Q: What surface of the target does this binder cover?

A: The target is a DUF3846 domain-containing protein from Burkholderia. The 90-residue minibinder covers a helix, a strand and nearby loops, a surface that mixes hydrophobic and charged side chains. All structures and binding outcomes here are computed, and none comes from an assay.

Q: Here is the target sequence: MVEVVRVNAQRETLALEGLTEFEILRALQNAVGGYIQVLRLRDGSIMVANEDGDIRNLPYNALASGLAGDQIVGDVVVMSDAEMRKYMGD

And here is the starting binder: MRRRKMKKLNIEEIKRKPLKYKGKDYVSFRLILKENVSDEDFEEFKSEVNEIDDDIEVNIVRIRGGPPTIYIFVLKDKAEEVLKIIKEYS

The predicted pose of the binder on its target:
């Protein structure tokens, strides 16, 4: 399940099924509020975060930071490795 | 005559794929880089591509601990102009 994890700890499903590569990238960028960076988490899942979050003074995301074991700011997207390959693949 | 800075993206691979979106024919370029690129160099590249058409989507996906990928989404009839710019930065 592809999920947006918000700063306020809300979790929302992000529907990517049936979208083109262009629409998927745009959906991810809209969810994080800018250009994205991709992080691999310890459990093998993928986190997509705003690449400029610290510079843009985005608020701390406690749930995302706990998942990553690192300081994460702003809203993020979390997905499995398989989902990453399916939607962003190569 | 155009004046250009010495610029390189250190492109390892250029992937090109046709794509139909909302009834129109597009080309998706995926530029796999060998090493990271500064925000300044990326923005200069994006600006030059957008001189062809402001609507061309040029995005960068950075990977923590790895090299980035640049995604370009352009109407088919402008793809060769974009490819020329890509090759100038190779």
């Amino acid at each position: 399940m592809v999920e947006v994890v918000r700063v306020n700890a809300q979790r929302e499903t992000l529907a990517l099924e049936g979208l083109t590569e262009f629409e998927i990238l745009r959906a991810l960028q809209n969810a994080v509020g800018g250009y994205i960076q991709v992080l691999r988490l310890r459990d093998g899942s993928i986190m997509v975060a705003n690449e400029d979050g610290d510079i843009r003074n985005l608020p701390y995301n406690a749930l995302a930071s706990g998942l990553a074991g690192d300081q994460i700011v702003g809203d993020v997207v979390v997905m499995s490795d398989a989902e990453m390959r399916k939607y962003m693949g190569d | 005559m155009r004046r250009r800075k010495m610029k390189k993206l250190n492109i390892e691979e250029i992937k090109r794929k046709p794509l139909k979106y909302k009834g129109k024919d597009y080309v998706s370029f995926r530029l796999i880089l060998k090493e990271n690129v500064s925000d300044e160099d990326f923005e200069e590249f994006k600006s030059e591509v957008n001189e062809i058409d402001d609507d061309i989507e040029v995005n960068i996906v950075r990977i923590r601990g790895g090299p980035p990928t640049i995604y370009i989404f352009v109407l088919k009839d402008k793809a060769e102009e974009v490819l020329k710019i890509i090759k100038e930065y190779s």

How is each mutant judged?

A: Against the current lead, initially the starting binder. Mutations are always in the binder, and they carry forward only when the mutant is predicted to bind better.

Q: Which better describes the Glu43→Arg mutant, a stronger binder than the current lead or a weaker one?

A: A weaker one, as predicted. Glu43, in the binder's first helix, only grazes target Tyr35, and arginine finds no lasting partner. Binder Arg62 also loses its backbone hydrogen bond to target Ile36, which may contribute.

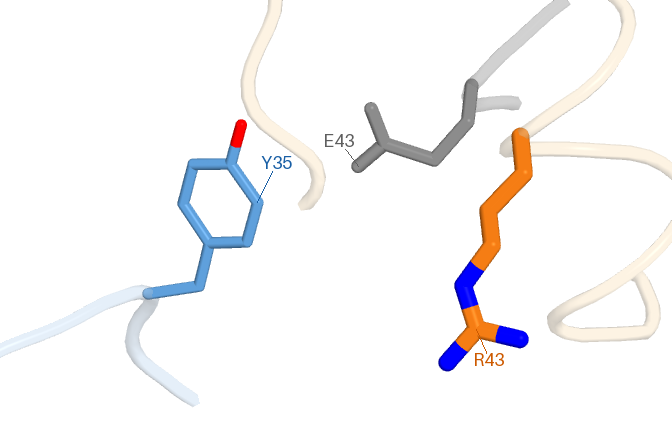
Glu43→Arg beside target Tyr35, with the old side chain gray, the new one orange and the target blue. Here and below, any dashes link polar atoms that lie close in one sampled model; the text follows the consensus of the predictions, so the two can differ.

Q: True or false: with Lys15→Val, the binder no longer binds as well as the current lead.

A: True, it is predicted to bind less well. Lys15, on the binder's first strand, forms a salt bridge with target Asp90 that a short, uncharged valine cannot make. New contacts from binder Val61 and Tyr71 to target Met88 apparently do not compensate.

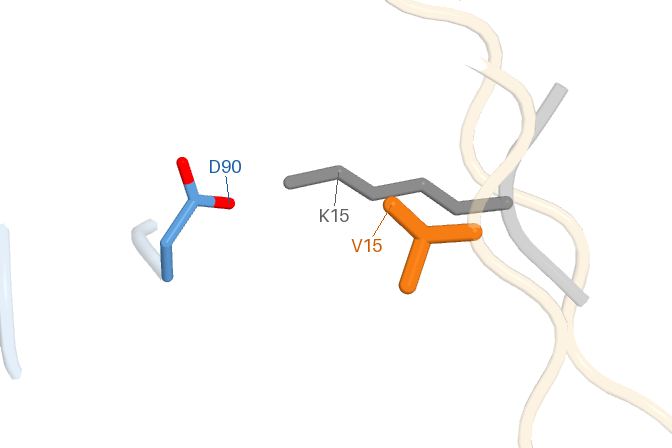
Lys15→Val with target Asp90.

Q: Does a mutant combining Tyr21→Leu, Val61→Leu and Phe73→Tyr hold the target more tightly?

A: Seemingly not; its predicted grip loosens greatly. In the lead's strands, Tyr21 rests against target Phe22 and Glu23, Val61 against target Ile36, and Phe73 against target Phe22. The mutant cannot be placed reliably, so its contacts are unknown, and no single mutation can be blamed.

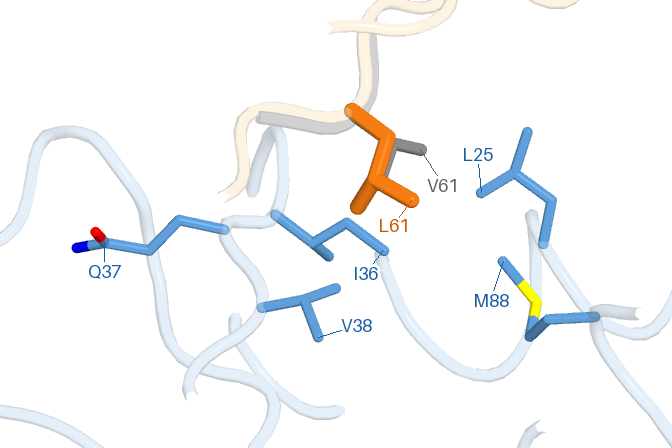
Val61→Leu overlaid on the lead's pose, with target Leu25, Ile36, Gln37, Val38 and Met88.

Q: Suppose Phe42→Val were present. Would this become a poorer binder?

A: Yes, a poorer one is predicted. Phe42, in the binder's first helix, lies against target Tyr35, and valine seems too short to keep that contact. The backbone bond from binder Arg62 to target Ile36 disappears too.

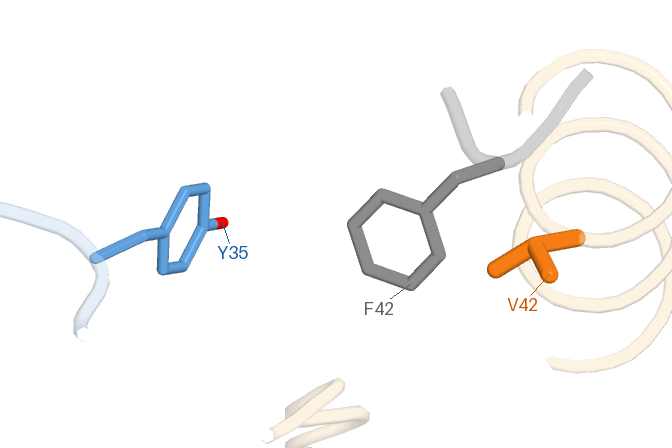
Phe42→Val with target Tyr35.

Q: What outcome would you anticipate from Arg30→Met?

A: A decline in predicted binding. From the binder's second strand, Arg30 forms salt bridges with target Glu21 and Asp90 and a hydrogen bond to the backbone of target Gly89. Methionine merely brushes target Met88, suggesting that a long side chain is little use here without arginine's charge and hydrogen-bond donors.

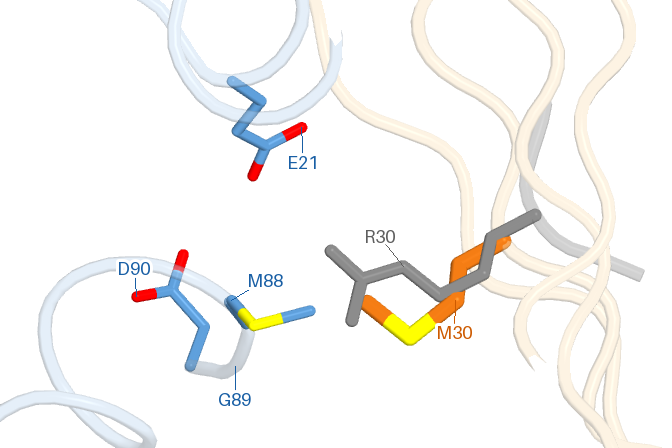
Arg30→Met with target Glu21, Met88, Gly89 and Asp90.

Q: Would Glu43→Ile tighten or loosen the grip?

A: Loosen it, in the model. Like arginine, isoleucine gives up the faint touch on target Tyr35, while binder Tyr71 gains a hydrogen bond to the backbone of target Met88. These contacts do not really explain why glutamate fares better than both.

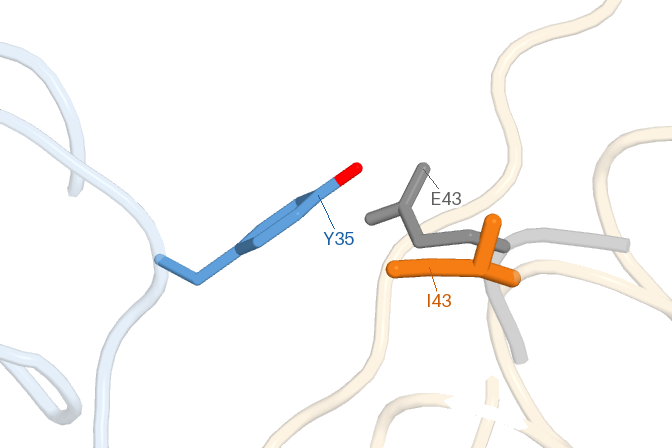
Glu43→Ile with target Tyr35.

Q: Is the Ser28→Ile mutant a stronger binder or a weaker one?

A: A weaker one, by prediction. Ser28, on the binder's second strand, hydrogen-bonds to target Glu21. Isoleucine still touches that residue, but a hydrocarbon is probably a poorer neighbor for a carboxylate than a hydroxyl is.

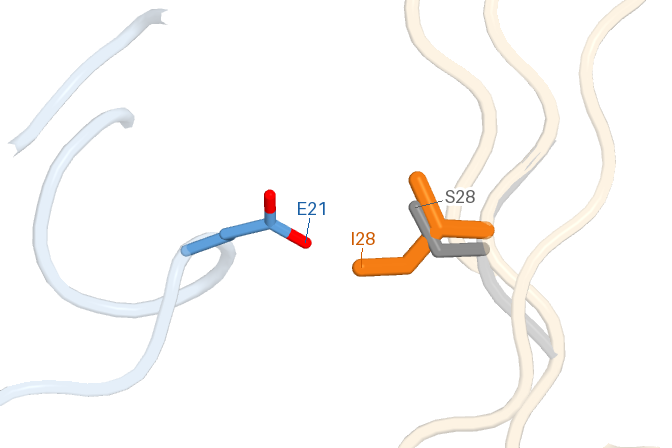
Ser28→Ile with target Glu21.

Q: True or false: with Lys15→Glu, Val61→Ala and Ile63→Leu together, binding falls below the lead's.

A: True, predicted binding is far weaker. In the lead, Lys15 pairs with target Asp90, while on the third strand Val61 meets target Ile36 and Ile63 skims target Val38. The mutant has no trustworthy bound structure. Charge repulsion and lost packing are plausible causes, but they cannot be separated.

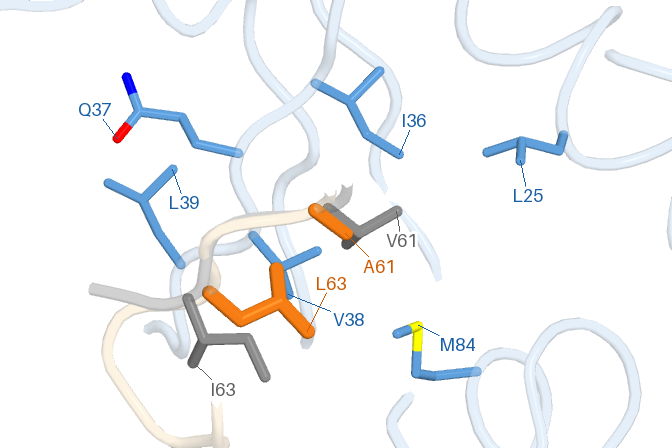
Val61→Ala and Ile63→Leu overlaid on the lead's pose, with target Leu25, Ile36, Gln37, Val38, Leu39 and Met84.

Q: Does the Glu57→Gln mutant hold on more tightly?

A: Seemingly not; its modelled grip loosens. Glu57, on the binder's third strand, leans on target Phe22 and forms a salt bridge with target Arg26. Glutamine, similar in shape but neutral, keeps only the packing, so the charge probably matters. Binder Arg62 also loses its backbone bond to target Ile36.

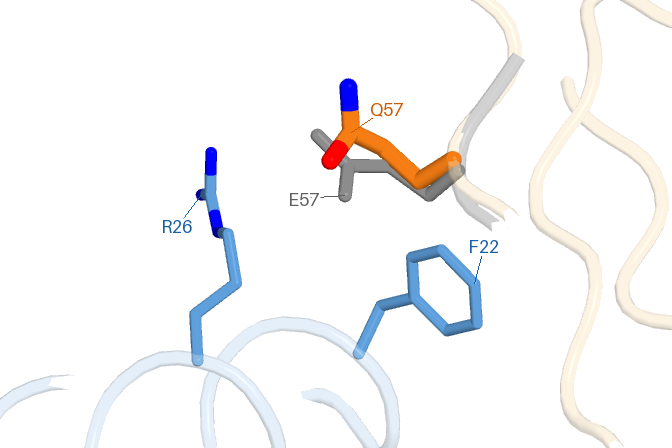
Glu57→Gln with target Phe22 and Arg26.

Q: Suppose Tyr71→Trp and Leu83→Tyr were both present. Would the binder be poorer?

A: No, it is predicted to be better, and this becomes the current lead. On the binder's fourth strand, Tyr71 touches target Leu25, and the larger tryptophan ring reaches target Met88 as well. Position 83, in the binder's second helix, has no stable target contact before or after. The added hydrophobic packing is a plausible reason, though neither mutation is tested alone.

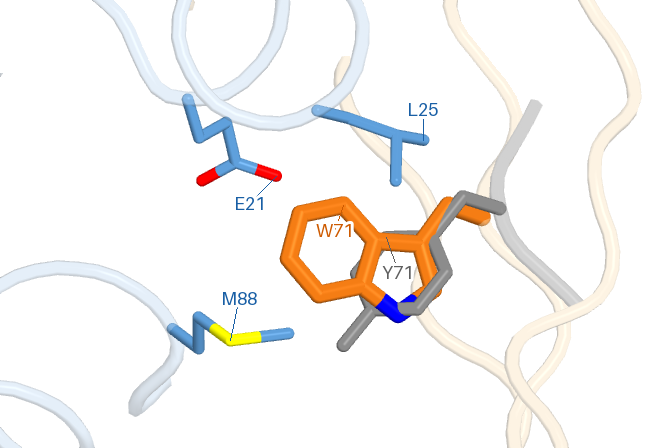
Tyr71→Trp with target Glu21, Leu25 and Met88.

Q: What would you anticipate from Glu57→Lys?

A: A decline in computed binding. Lysine stays against target Phe22 but loses the salt bridge to target Arg26, as glutamine does, which again suggests that an acid belongs here. Elsewhere, binder Lys46 gains a hydrogen bond to target Tyr35, and binder Arg62 stops packing against target Glu51.

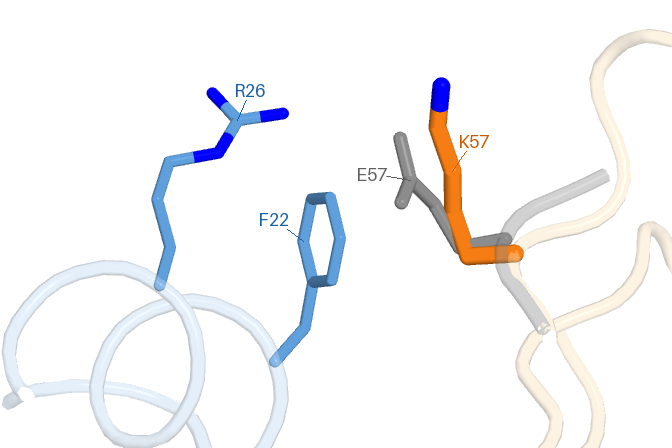
Glu57→Lys with target Phe22 and Arg26.

Q: Would Asp39→Lys tighten or loosen the grip?

A: Tighten it, according to the prediction, so Lys39 joins the lead. Asp39, in the binder's first helix, sits near the likewise negative target Glu51. Lysine instead forms a salt bridge with target Asp52, apparently turning repulsion into attraction at this acidic loop.

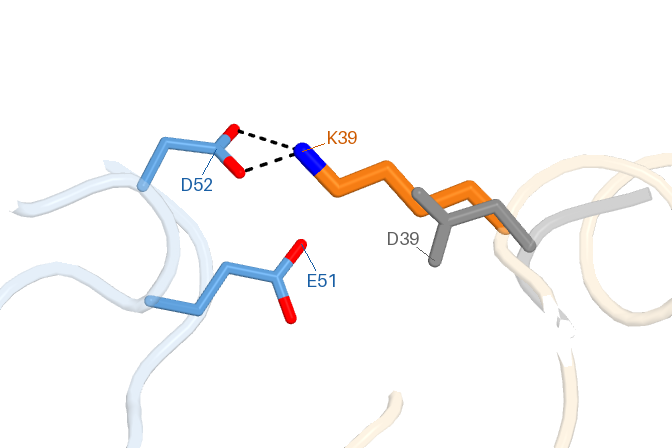
Asp39→Lys with target Glu51 and Asp52.

Q: Which describes the Lys22→Glu mutant, stronger or weaker?

A: Neither; it is predicted to bind about equally, and the lead stays. Neither side chain at this binder loop position keeps contact with the target, which probably explains why reversing the charge matters so little.

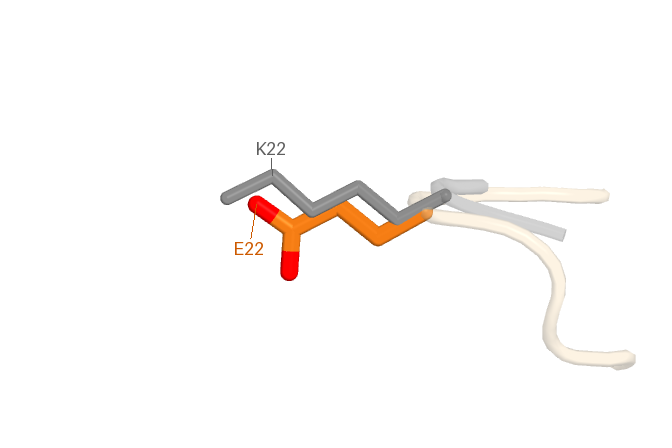
Lys22→Glu, with no target residue close enough to be drawn.

Q: True or false: with Arg30→Glu, the binder no longer binds as well.

A: True, and the predicted loss is large. The lead's Arg30 pairs with target Glu21, touches target Asp90 and hydrogen-bonds to the target backbone at Met88 and Gly89. No dependable pose emerges for the mutant. Glutamate would put a negative charge among acids, a likely reason for a steeper drop than with neutral methionine.

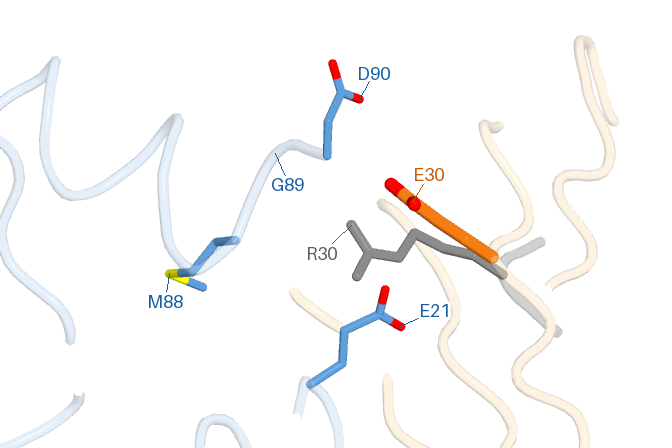
Arg30→Glu with target Glu21, Met88, Gly89 and Asp90.

Q: Does the Ile60→Val mutant hold on more tightly?

A: Seemingly not; its computed grip is far looser. Ile60, on the binder's third strand, nestles against target Tyr35. Valine loses that contact and only grazes target Ile36, while binder Arg62 comes away from target Gln37. So large a cost for one carbon suggests that a close fit matters here.

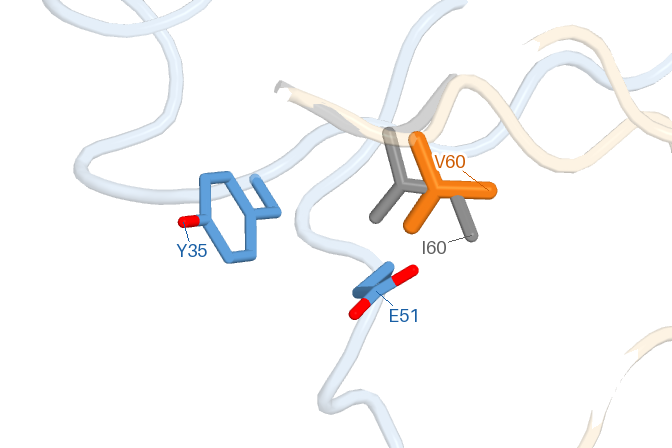
Ile60→Val with target Tyr35 and Glu51.

Q: Suppose Tyr21→Leu were present on its own. Would the binder be poorer?

A: No, it is expected to be about as good, so the lead keeps tyrosine. Leucine still covers target Phe22 and trades target Glu23 for Thr20, while binder Lys15 gains a hydrogen bond to the backbone of target Asp90. An aromatic ring seems optional here, hinting that this mutation alone does not explain the triple mutant that includes it.

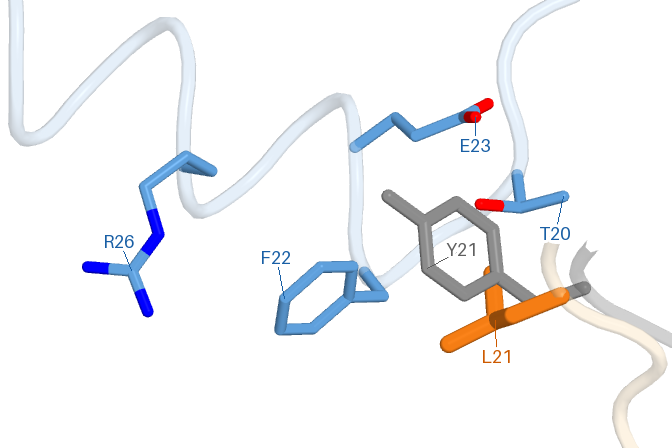
Tyr21→Leu with target Thr20, Phe22, Glu23 and Arg26.

Q: What would you anticipate from Lys39→His with Trp71→Met?

A: A predicted decline. Histidine, usually uncharged, loses the salt bridge to target Asp52 and scarcely reaches target Glu51. Methionine keeps target Leu25 but lacks tryptophan's contacts with target Glu21 and Met88, and binder Leu19 leaves target Thr20. Either mutation, or both, could be responsible.

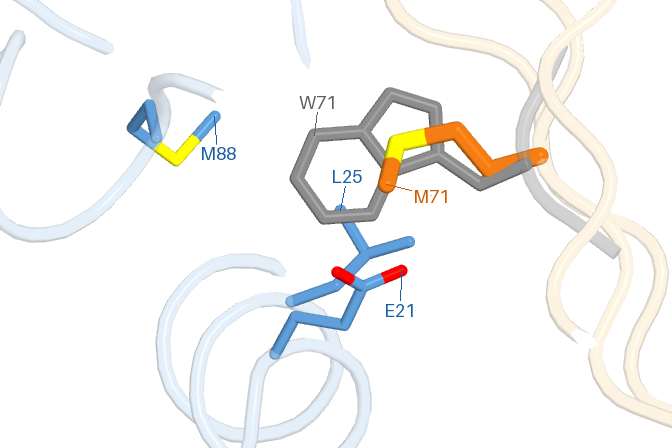
Trp71→Met with target Glu21, Leu25 and Met88.

Q: Would Lys17→Arg, Lys24→Glu and Thr69→Gln together tighten or loosen the grip?

A: Tighten it, in the model, and all three enter the lead. On the binder's first strand, Arg17 keeps the salt bridge that lysine makes with target Glu21. Binder positions 24 and 69, on the second and fourth strands, have no persistent target contact either way. The contacts leave this gain unexplained.

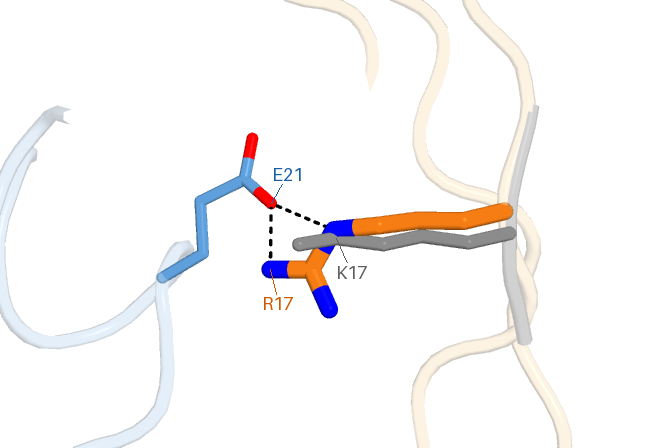
Lys17→Arg with target Glu21.

Q: Is the Glu57→Asp mutant stronger or weaker than the current lead?

A: Stronger, by prediction, and it becomes the lead. Aspartate keeps both the packing against target Phe22 and the salt bridge to target Arg26, and neighboring binder Val58 gains a backbone hydrogen bond to target Tyr35. The shorter acid may let the strand settle better while retaining the negative charge that glutamine and lysine lack.

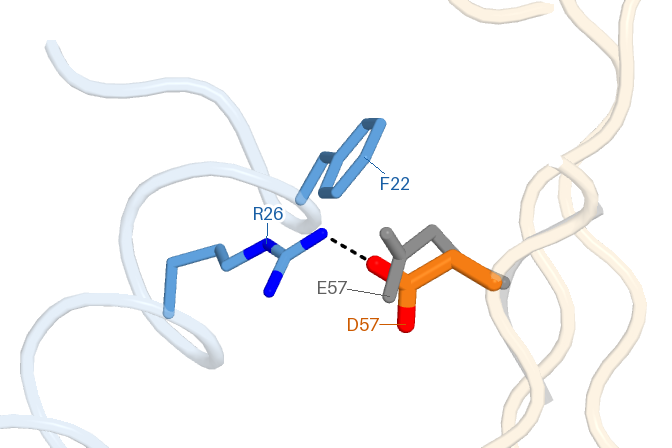
Glu57→Asp with target Phe22 and Arg26.

Q: Which design is best overall?

A: That latest lead, which has a confidently modelled interface and is predicted to bind far better than the start. It carries Lys17→Arg, Lys24→Glu, Asp39→Lys, Glu57→Asp, Thr69→Gln, Tyr71→Trp and Leu83→Tyr.

Its sequence is: MRRRKMKKLNIEEIKRRPLKYKGEDYVSFRLILKENVSKEDFEEFKSEVNEIDDDIDVNIVRIRGGPPQIWIFVLKDKAEEVYKIIKEYS

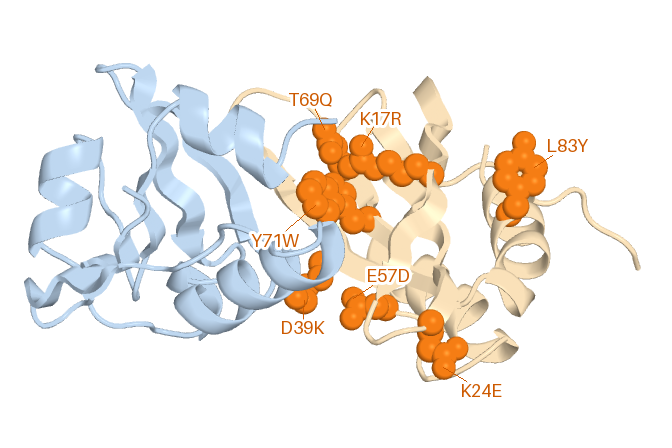
The final complex, with the target pale blue, the binder pale orange and side chains that differ from the start as orange spheres.

Q: What does this target want from a binder?

A: The predictions favor backbone pairing with the target's strand, through binder Arg62 and Arg64 to target Ile36 and Val38, with close hydrophobic packing around it. Binder Phe42 and especially Ile60 need enough bulk to reach target Tyr35. Binder Trp71 and Phe73 cover target Leu25, with the tryptophan extending to target Met88, though the evidence for those rings comes from combined mutations. At binder position 21, either tyrosine or leucine serves against target Phe22.

They also favor matched charges. The binder's Lys15 faces target Asp90, its Arg17 and Arg30 face target Glu21, and its Lys39 faces target Glu51 and Asp52. Binder position 57 prefers an acid opposite target Arg26, aspartate above glutamate, and binder Ser28 offers target Glu21 a small hydrogen-bond donor.

In the binder, the predictions argue against acids at positions 30 and 39, removing the charge at 15, 30 or 57, shrinking 42 or 60 to valine, and putting isoleucine at 28. They also favor keeping Glu43 over arginine or isoleucine, even though it hardly meets the target.